The starting design is an antibody Fv with no reliably predicted position on its target, the protein translation factor SUI1 homolog from Methanococcus maripaludis. Every structure and effect described here is computed by a model, not measured.

Target sequence: MPEICPICGLPKDLCVCEEIAKEEQKIKVYVTKRRFGKLMTVVDGFDADLIDVKDLAKKLKDICACGGTVKKDSIELQGDHRRKAEETLIKMGFSKDMIDVR

Starting design: VH: QVQLVQSGAEVKKPGSSVKVSCKASGGGFEYLIISWVRQAPGQGLEYLGYIRPEDGTTRYNQKFKGRVTITADKSTSTAYMELSSLRSEDTAVYYCARGLIITGEKNPLRYWGQGTMVTVSS VL: DVVMTQSPLSLPVTLGQPASISCRSSQSLLDSDGDTLLYWFQQRPGQSPRRLIYKVSNRSSGVPDRFSGSGSGTDFTLKISRVEAEDVGVYYCMQNVQYPRTFGQGTKLEIK

Predicted complex (target, then binder):
Amino acid sequence: MPEICPICGLPKDLCVCEEIAKEEQKIKVYVTKRRFGKLMTVVDGFDADLIDVKDLAKKLKDICACGGTVKKDSIELQGDHRRKAEETLIKMGFSKDMIDVR
Amino acid sequence: QVQLVQSGAEVKKPGSSVKVSCKASGGGFEYLIISWVRQAPGQGLEYLGYIRPEDGTTRYNQKFKGRVTITADKSTSTAYMELSSLRSEDTAVYYCARGLIITGEKNPLRYWGQGTMVTVSS
Amino acid sequence: DVVMTQSPLSLPVTLGQPASISCRSSQSLLDSDGDTLLYWFQQRPGQSPRRLIYKVSNRSSGVPDRFSGSGSGTDFTLKISRVEAEDVGVYYCMQNVQYPRTFGQGTKLEIK
């Protein structure tokens, strides 16, 4: 008998629960517009067990020479700094596969 | 996932030195703070010092002044603690421990190694 | 050095009952940034220490919510709302406001 996923109830060869969980665990780096058309780089999706978000925000602000803030566990940087944010995360040991730059 | 793997148990004579290694996995080694803590048999925890591999900054507990040296090798992701002029009261389990990646001093000791027993006896 | 004093040093508890561990410091643990640098660790028999709580009340990931920390200034408490068999071990508080970091003596939690 084929094994059944305990979460979704489908046969395991048809189950996509593990792939959905992996996508939700990626670090997301994207740009959004704020008031007066300002661009903001958002870095979100951190595992609080691996990284100190407040200290990462300090390092990113220094590297990007920009202002920014931390809201809950996401980082907002003034301007479009997606490339520098990705580079910094890779230097810290995050694999490129775990970073979703939009 | 995150692991700190320490070198094996050591038996040493008084007056000698011991060097314990701590290999970190999980990436980001240069952005860690690696600390060393010891525990004598049946006793509590005692802080020895730390290293920040990024710039080699160390800080030591003055109780061990001149006897403790903490180093790091970025290429192997390994920290070391060397204790010299060993005495019987240095018999203890020695632990390495680390904070989060890119962490300041306020979030220490999140993950611990398995410990290394160092026995000092004649 | 900042002296950390725990009470009790031995804590026998009936399964399912609450437990409370006190930690007192010889000086305030509030730093200039407004953070209170008090931490709690658990050491199960034969194992390495494990961080439970950082900065007074923040649980590390994977720590059950039956553990809670509170306090301010020089007086701090770790509470276990309902003790389970796996909670047996020694509990340590630690301060990080002055170097070197210092630990309390430990509180040994045992099941009656």
């Amino acid at each position: 008998m084929p094994e059944i996923c305990p979460i979704c109830g489908l046969p395991k060869d048809l189950c996509v629960c593990e792939e959905i969980a992996k996508e939700e665990q990626k670090i997301k780096v994207y740009v959004t517009k704020r008031r007066f058309g300002k661009l903001m780089t958002v870095v979100d999706g951190f595992d609080a067990d691996l990284i100190d978000v407040k200290d990462l925000a300090k390092k990113l602000k220094d590297i990007c020479a920009c202002g920014g803030t931390v809201k809950k566990d996401s980082i907002e940087l003034q301007g479009d700094h997606r490339r520098k944010a990705e580079e910094t995360l890779i230097k810290m040991g995050f694999s490129k596969d775990m970073i979703d730059v939009r | 996932q995150v692991q700190l793997v320490q070198s094996g148990a050591e038996v040493k004579k008084p007056g000698s030195s011991v060097k314990v290694s701590c290999k970190a996995s999980g990436g980001g080694f240069e952005y860690l703070i690696i600390s060393w803590v010891r525990q004598a048999p049946g006793q509590g925890l005692e802080y020895l010092g730390y290293i920040r591999p990024e710039d080699g900054t160390t800080r030591y507990n003055q109780k061990f002044k001149g006897r403790v040296t903490i180093t790091a090798d970025k290429s192997t992701s390994t920290a070391y603690m060397e204790l010299s002029s060993l005495r019987s009261e240095d018999t203890a389990v020695y632990y390495c421990a680390r904070g989060l990646i890119i962490t300041g001093e306020k979030n220490p000791l999140r993950y611990w190694g398995q410990g290394t027993m160092v026995t000092v006896s004649s | 050095d900042v002296v950390m004093t725990q009470s009790p040093l031995s804590l026998p508890v009936t399964l399912g009952q609450p437990a409370s561990i006190s930690c007192r410091s010889s000086q305030s643990l509030l730093d200039s940034d407004g953070d209170t640098l008090l931490y709690w660790f658990q050491q199960r028999p034969g194992q390495s220490p494990r961080r439970l709580i950082y900065k007074v009340s923040n649980r590390s990931s994977g720590v059950p919510d039956r553990f809670s920390g509170s306090g301010s200034g020089t007086d701090f408490t770790l509470k276990i709302s309902r003790v389970e068999a796996e909670d047996v071990g020694v509990y340590y508080c630690m301060q990080n406001v002055q170097y070197p970091r210092t630990f309390g003596q430990g509180t040994k939690l045992e099941i009656k």

Binder residues carry H: for the heavy chain or L: for the light, and unprefixed residues are the target's. Numbering runs sequentially along each chain, not by an antibody scheme. Each round edits the working design, the best so far, and is compared with it.

Q: Are H:L100H and H:I102V together predicted to strengthen or weaken binding?

A: Neither; predicted binding stays equally poor. In CDR-H3, the third heavy-chain binding loop, a leucine becomes polar and an isoleucine loses one carbon. The binder finds no dependable position before or after, so there are no contacts to compare.

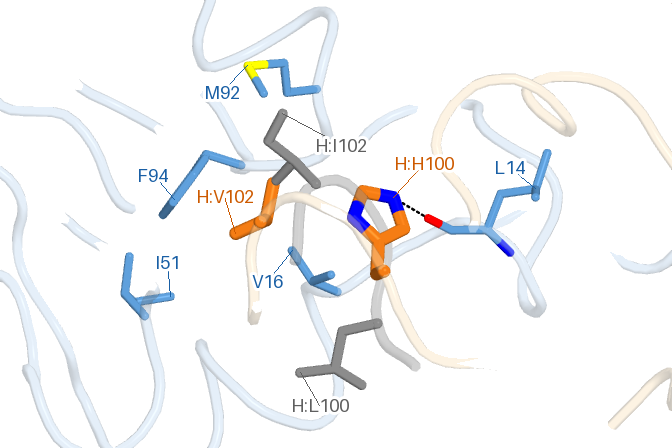
H:L100H and H:I102V near I51, M92 and F94, with the old binder laid onto the new pose, old side chains gray, new ones orange and target residues blue. In every panel, a dashed line is a polar contact in that particular model; some don't hold up in repeat predictions, and the text doesn't count them.

Q: Verdict on H:L100H with H:G104S?

A: Neutral in the prediction. The same histidine now comes with a small hydroxyl side chain in place of a flexible CDR-H3 glycine. Placement remains uncertain, and the starting design stays.

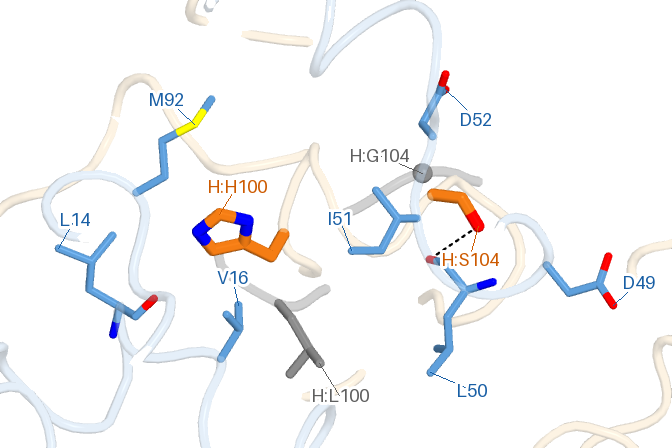
H:L100H and H:G104S near D49, L50, I51 and D52, old binder overlaid on the new pose.

Q: Binding-wise, would I be glad or sorry to have ordered H:E54W with H:I102L?

A: Neither; the prediction is as poor as before. Trading a CDR-H2 acid for a large aromatic ring while rebranching a CDR-H3 side chain still gives no trustworthy interface.

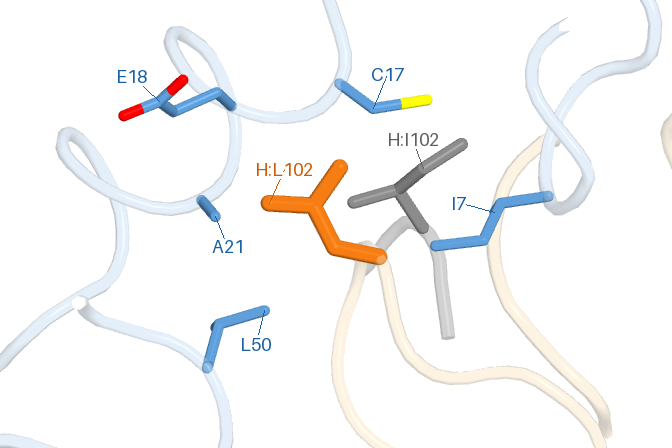
H:I102L near C17, E18, A21 and L50, old binder overlaid.

Q: Is complex formation favoured or disfavoured by H:L100Q with H:I102G?

A: Favoured in the model, and this becomes the working design. The binder now settles against a target loop, where H:Q100 hydrogen-bonds to the A48 backbone and rests against L50 and I51. H:G102 only grazes D52 and D55. Glycine may give CDR-H3 the room or flexibility to fit, but this round cannot divide the credit between the edits.

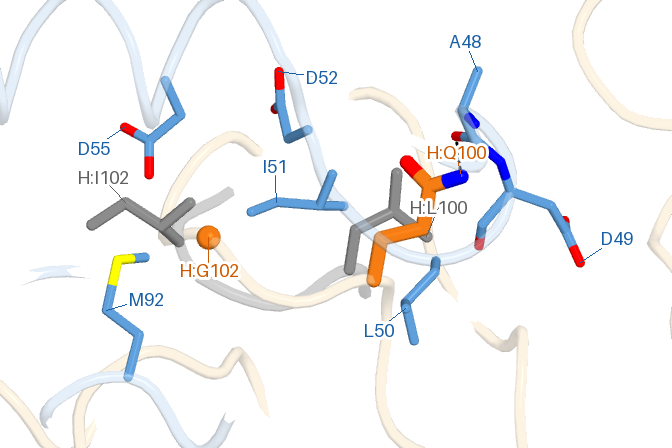
H:L100Q and H:I102G near A48, L50, I51, D52 and D55.

Q: Can you tell me whether H:Q100Y helps or damages the interface?

A: Predicted binding suffers badly. Glutamine's hydrogen bond and packing give way to no credible pose at all. A rigid tyrosine ring may be too bulky beside L50 and I51, and glutamine stays.

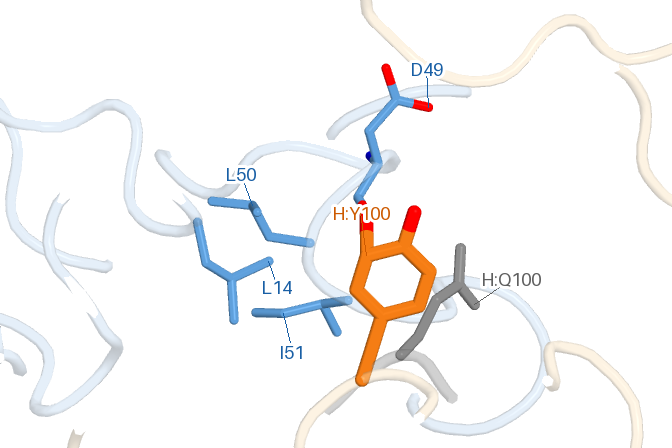
H:Q100Y near D49, L50 and I51, old binder overlaid.

Q: Is H:G104H predicted to strengthen or weaken binding?

A: Neither; predicted binding stays about the same, and the edit is not kept. Glycine brushes D52 and D55, whereas histidine hydrogen-bonds to D52, and H:R110 gains a bond to the D49 backbone. However, L:S60 and L:S61 lose their bonds to D49, and H:K106 approaches the similarly charged K54. The gains and losses may cancel.

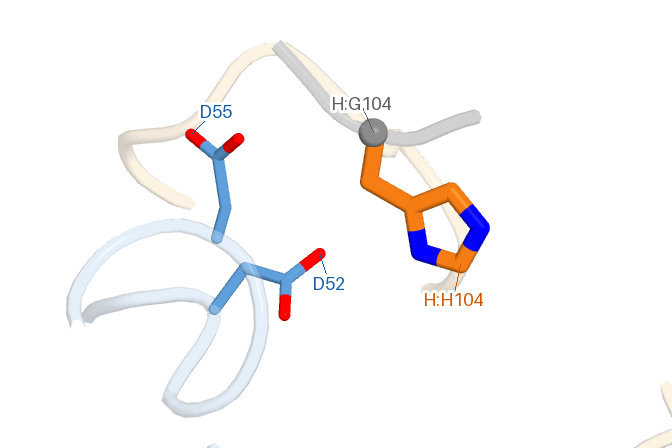
H:G104H near D52 and D55.

Q: Verdict on H:Q100I with H:G102V?

A: Neutral, as computed, so the working design stands. Isoleucine gives up the A48 bond but lies along the loop from D49 to D52. Valine reaches I51, D55, L56 and M92, where glycine made little contact. Elsewhere, H:G28 gains a backbone bond to M92, and H:E105 replaces H:T103 in making a backbone bond to D55, bringing two acids close. The extra packing yields no net gain.

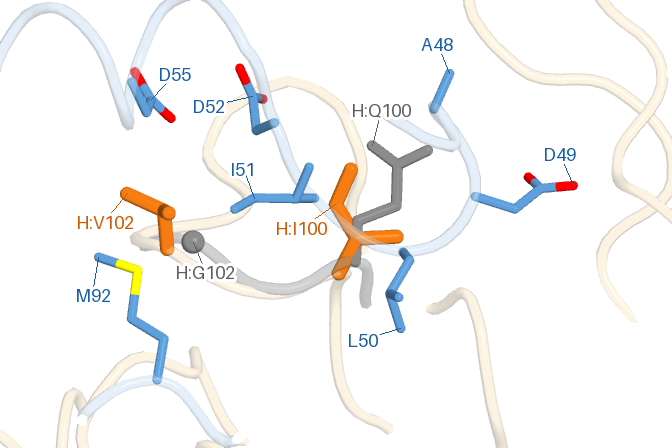
H:Q100I and H:G102V near D49, L50, I51, D55 and M92.

Q: Would I welcome or regret an order for H:Q100M with H:G102V?

A: Probably regret it; predicted binding is far worse. The contacts with A48, L50 and I51 are replaced by an uncertain placement. Only methionine versus isoleucine separates this from the previous variant, suggesting that a long, flexible chain suits the target loop less well than a compact, branched one.

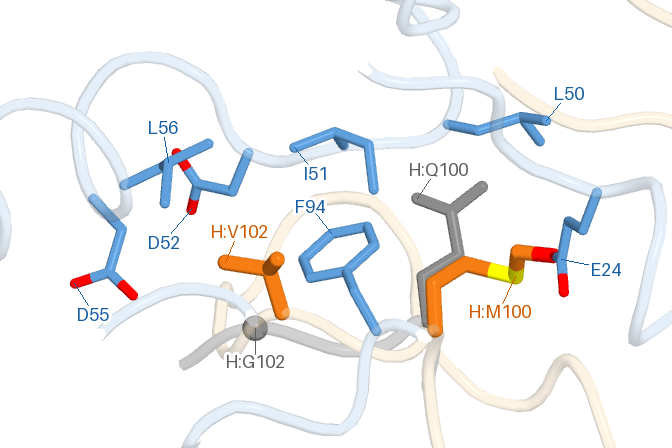
H:Q100M and H:G102V near L50, I51, D52 and D55, old binder overlaid.

Q: Is complex formation favoured or disfavoured by H:R110T with L:D35Q?

A: Strongly disfavoured in the model, which no longer places the binder reliably. H:R110, in CDR-H3, lies against D49 and forms a salt bridge that short, neutral threonine cannot make. L:D35, in CDR-L1, has no consistent target contact. That makes the arginine the likelier loss, though neither edit is tested alone.

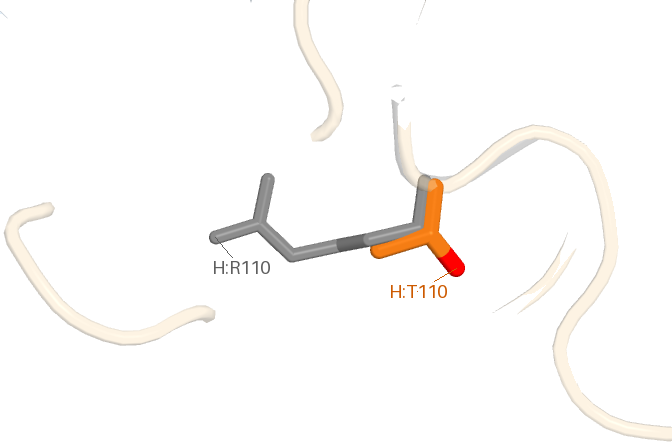
H:R110T, old binder overlaid, with no target residue close enough to draw.

Q: Could you tell me what L:L29H does to the interface?

A: Binding is expected to hold about level, and the edit is left behind. Neither leucine nor histidine steadily touches the target from this CDR-L1 position. Elsewhere, H:N107 and L:Y54 gain bonds to the backbones of A48 and D49 respectively, while L:S60 loses its D49 bond and H:K106 nears K54.

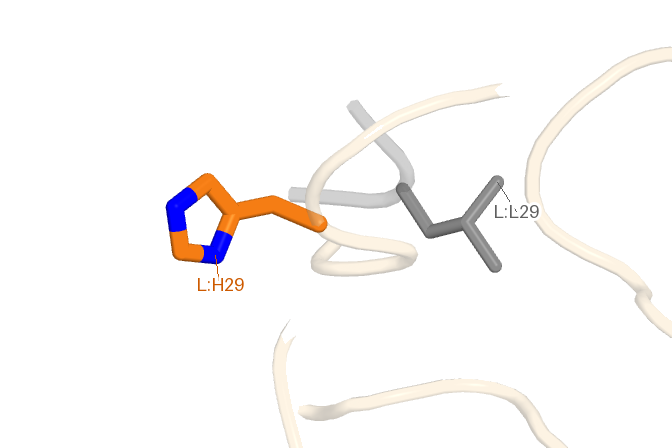
L:L29H, with no target residue close enough to draw.

Q: Are H:Q100L and L:D35N together predicted to strengthen or weaken binding?

A: Predicted to weaken it greatly, with no dependable pose left. The restored leucine cannot make glutamine's side-chain hydrogen bond, while asparagine removes a charge from a position without steady target contact. Either edit could contribute, and H:G102 is not enough to hold this variant in place.

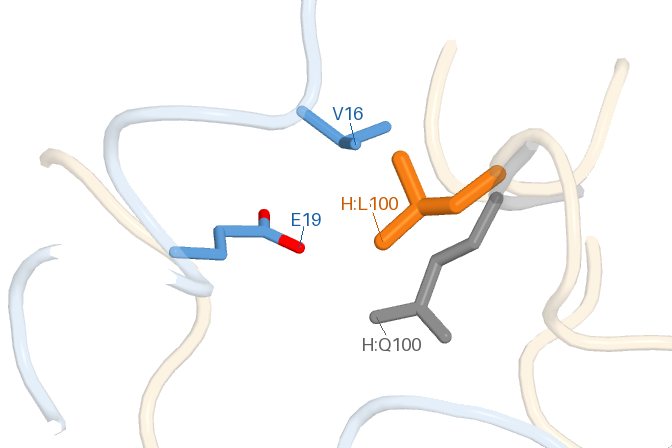
H:Q100L near V16 and E19, old binder overlaid.

Q: Verdict on H:R110K?

A: Detrimental to predicted binding, so arginine stays. Lysine keeps both the packing and the salt bridge with D49, yet H:T103 loses its bonds to D55 and L:S60 its bond to D49. New contacts from H:Q1 to E18 and H:Q3 to K12 suggest that the binder shifts. Arginine's broad, flat tip may set a geometry that charge alone cannot.

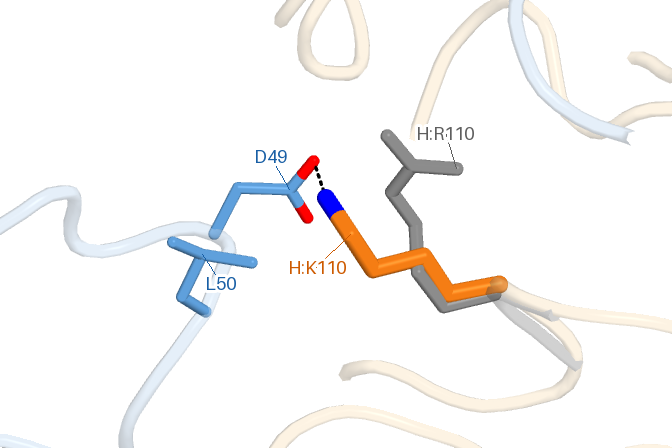
H:R110K near D49 and L50, old binder overlaid.

Q: Would I be glad or sorry to have ordered H:Q100I alone?

A: Probably glad; predicted binding improves, and the edit joins the working design. Glutamine's A48 bond goes, as does the bond from L:S60 to D49, but packing extends from L50 and I51 to include D49 and D52. Isoleucine branches next to the backbone, and that stiff shape may match this loop. Since the same edit was neutral alongside H:G102V, the valine appears to have cancelled its benefit.

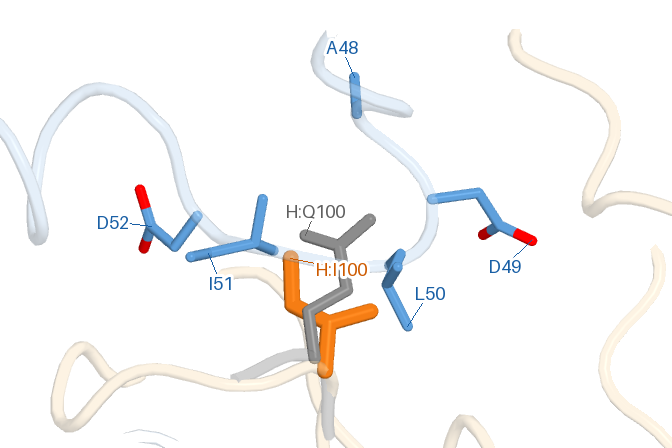
H:Q100I near A48, D49, L50, I51 and D52.

Q: Is complex formation favoured or disfavoured by H:G102V with L:V56A?

A: Heavily disfavoured in the prediction. Valine again replaces glycine's light touch with packing against I51, D55, L56 and M92, and H:G28 bonds to M92. But H:Y31 loses its packing with K91, H:I101 its packing with L50, and H:T103 its backbone bond to D55, as though valine pushes its neighbours away. The CDR-L2 position has no steady contact before or after, although an indirect effect of L:V56A remains possible.

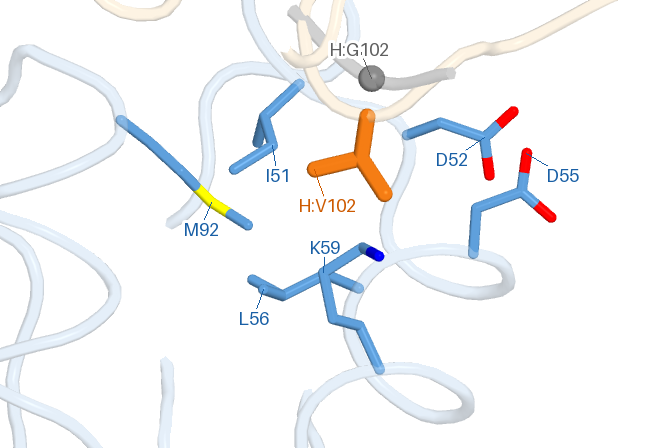
H:G102V near I51, D55, L56 and M92.

Q: Can you tell me whether H:G26H with H:G27S helps or damages the interface?

A: Predicted binding benefits, and both edits enter the working design. The two CDR-H1 glycines only skim G93. Histidine now rests against G93 and hydrogen-bonds to the M92 backbone, where a helix gives way to a loop, while serine still hardly touches. A target glycine leaves the backbone accessible, which may suit a flat, polar ring. The contacts point to histidine, but this round does not isolate it.

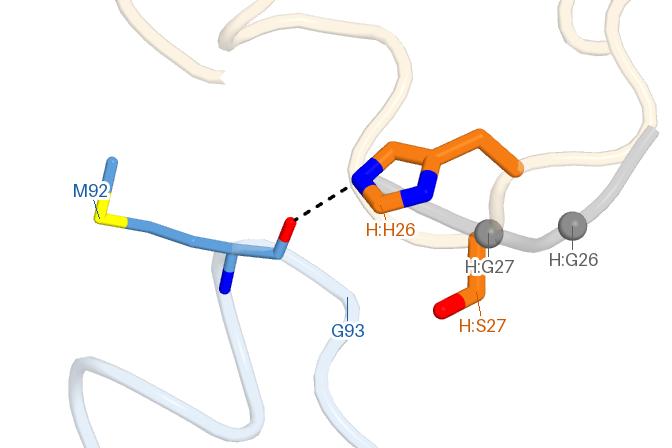
H:G26H and H:G27S near M92 and G93.

Q: Are H:I100R and H:R110E together predicted to strengthen or weaken binding?

A: Predicted to weaken it sharply, leaving no reliable placement. A long, charged chain replaces the isoleucine lying along the target loop, and an acid replaces the salt-bridge partner of D49. Poor fit and repulsion are both plausible, and the relocated arginine does not rescue the complex.

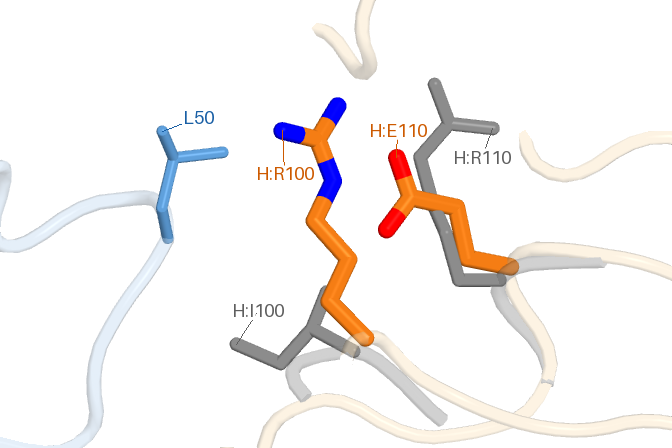
H:I100R and H:R110E with L50, old binder overlaid.

Q: Verdict on H:H26G with H:I100M?

A: Severely detrimental in the model, and the pose becomes uncertain. The edits remove the ring that meets M92 and G93 and replace the isoleucine spanning D49 to D52. Methionine again accompanies a collapse, suggesting that hydrophobicity alone is insufficient there.

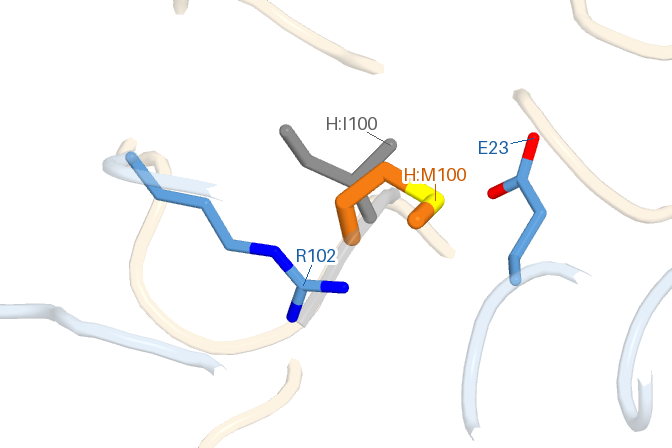
H:I100M near E23 and R102, old binder overlaid.

Q: Would I welcome or regret an order for H:H26G alone?

A: Probably regret it; predicted binding gets worse, so histidine stays. Glycine keeps neither the M92 bond nor the G93 packing, and new bonds from H:S27 and H:G28 to the backbones of I90 and K91 do not compensate. This isolates a benefit from histidine and implies that methionine deepened the previous round's loss.

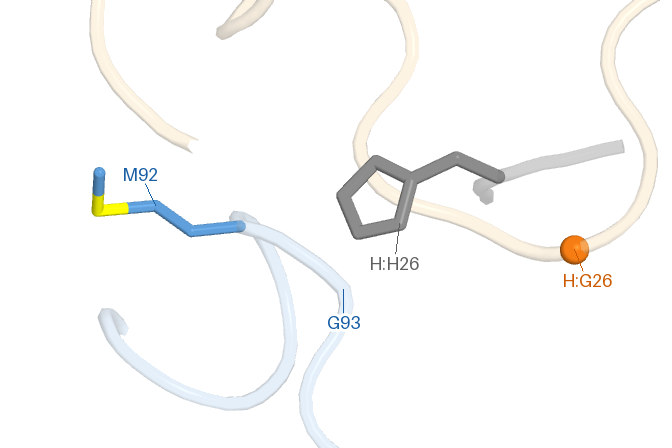
H:H26G near M92 and G93.

Q: Which design is best overall?

A: The one carrying H:G26H, H:G27S, H:L100I and H:I102G relative to the start. Its predicted binding is far better than the starting design's, with moderate confidence in the modelled interface.

Final design: VH: QVQLVQSGAEVKKPGSSVKVSCKASHSGFEYLIISWVRQAPGQGLEYLGYIRPEDGTTRYNQKFKGRVTITADKSTSTAYMELSSLRSEDTAVYYCARGIIGTGEKNPLRYWGQGTMVTVSS VL: DVVMTQSPLSLPVTLGQPASISCRSSQSLLDSDGDTLLYWFQQRPGQSPRRLIYKVSNRSSGVPDRFSGSGSGTDFTLKISRVEAEDVGVYYCMQNVQYPRTFGQGTKLEIK

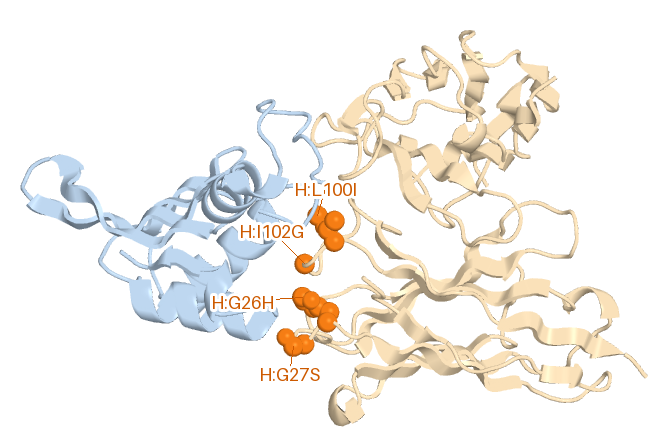
The whole final complex, target pale blue and binder pale orange, with side chains that differ from the start as orange spheres.

Q: What does this target want from a binder?

A: The predictions favour a CDR-H3 fitted closely along the loop from D49 to D52. Compact, branched H:I100 covers that stretch, while H:I101 makes backbone-to-backbone bonds with L50 and D52 and nestles among hydrophobic L50, I51, M92 and F94. H:G102 appears to leave room for its neighbours, including H:T103, whose small polar side chain bonds to D55 and K59.

Around this core, the models pair opposite charges: H:R110 and framework residue L:R51 with D49, which also bonds to the L:S61 backbone, and H:E54 with K59. CDR-H1 supplies rings, with H:H26 at M92 and G93, and H:Y31 against K59, K91 and M92. Single edits support H:H26, H:I100 and H:R110; most other roles rest on modelled contacts alone.

The predictions argue against replacing H:I100 with bulky tyrosine or flexible methionine, enlarging H:G102 to valine, removing the H:H26 ring, or exchanging H:R110 even for lysine. They favour side chains that fit without dislodging their neighbours, since an added hydrogen bond or extra packing can be offset elsewhere.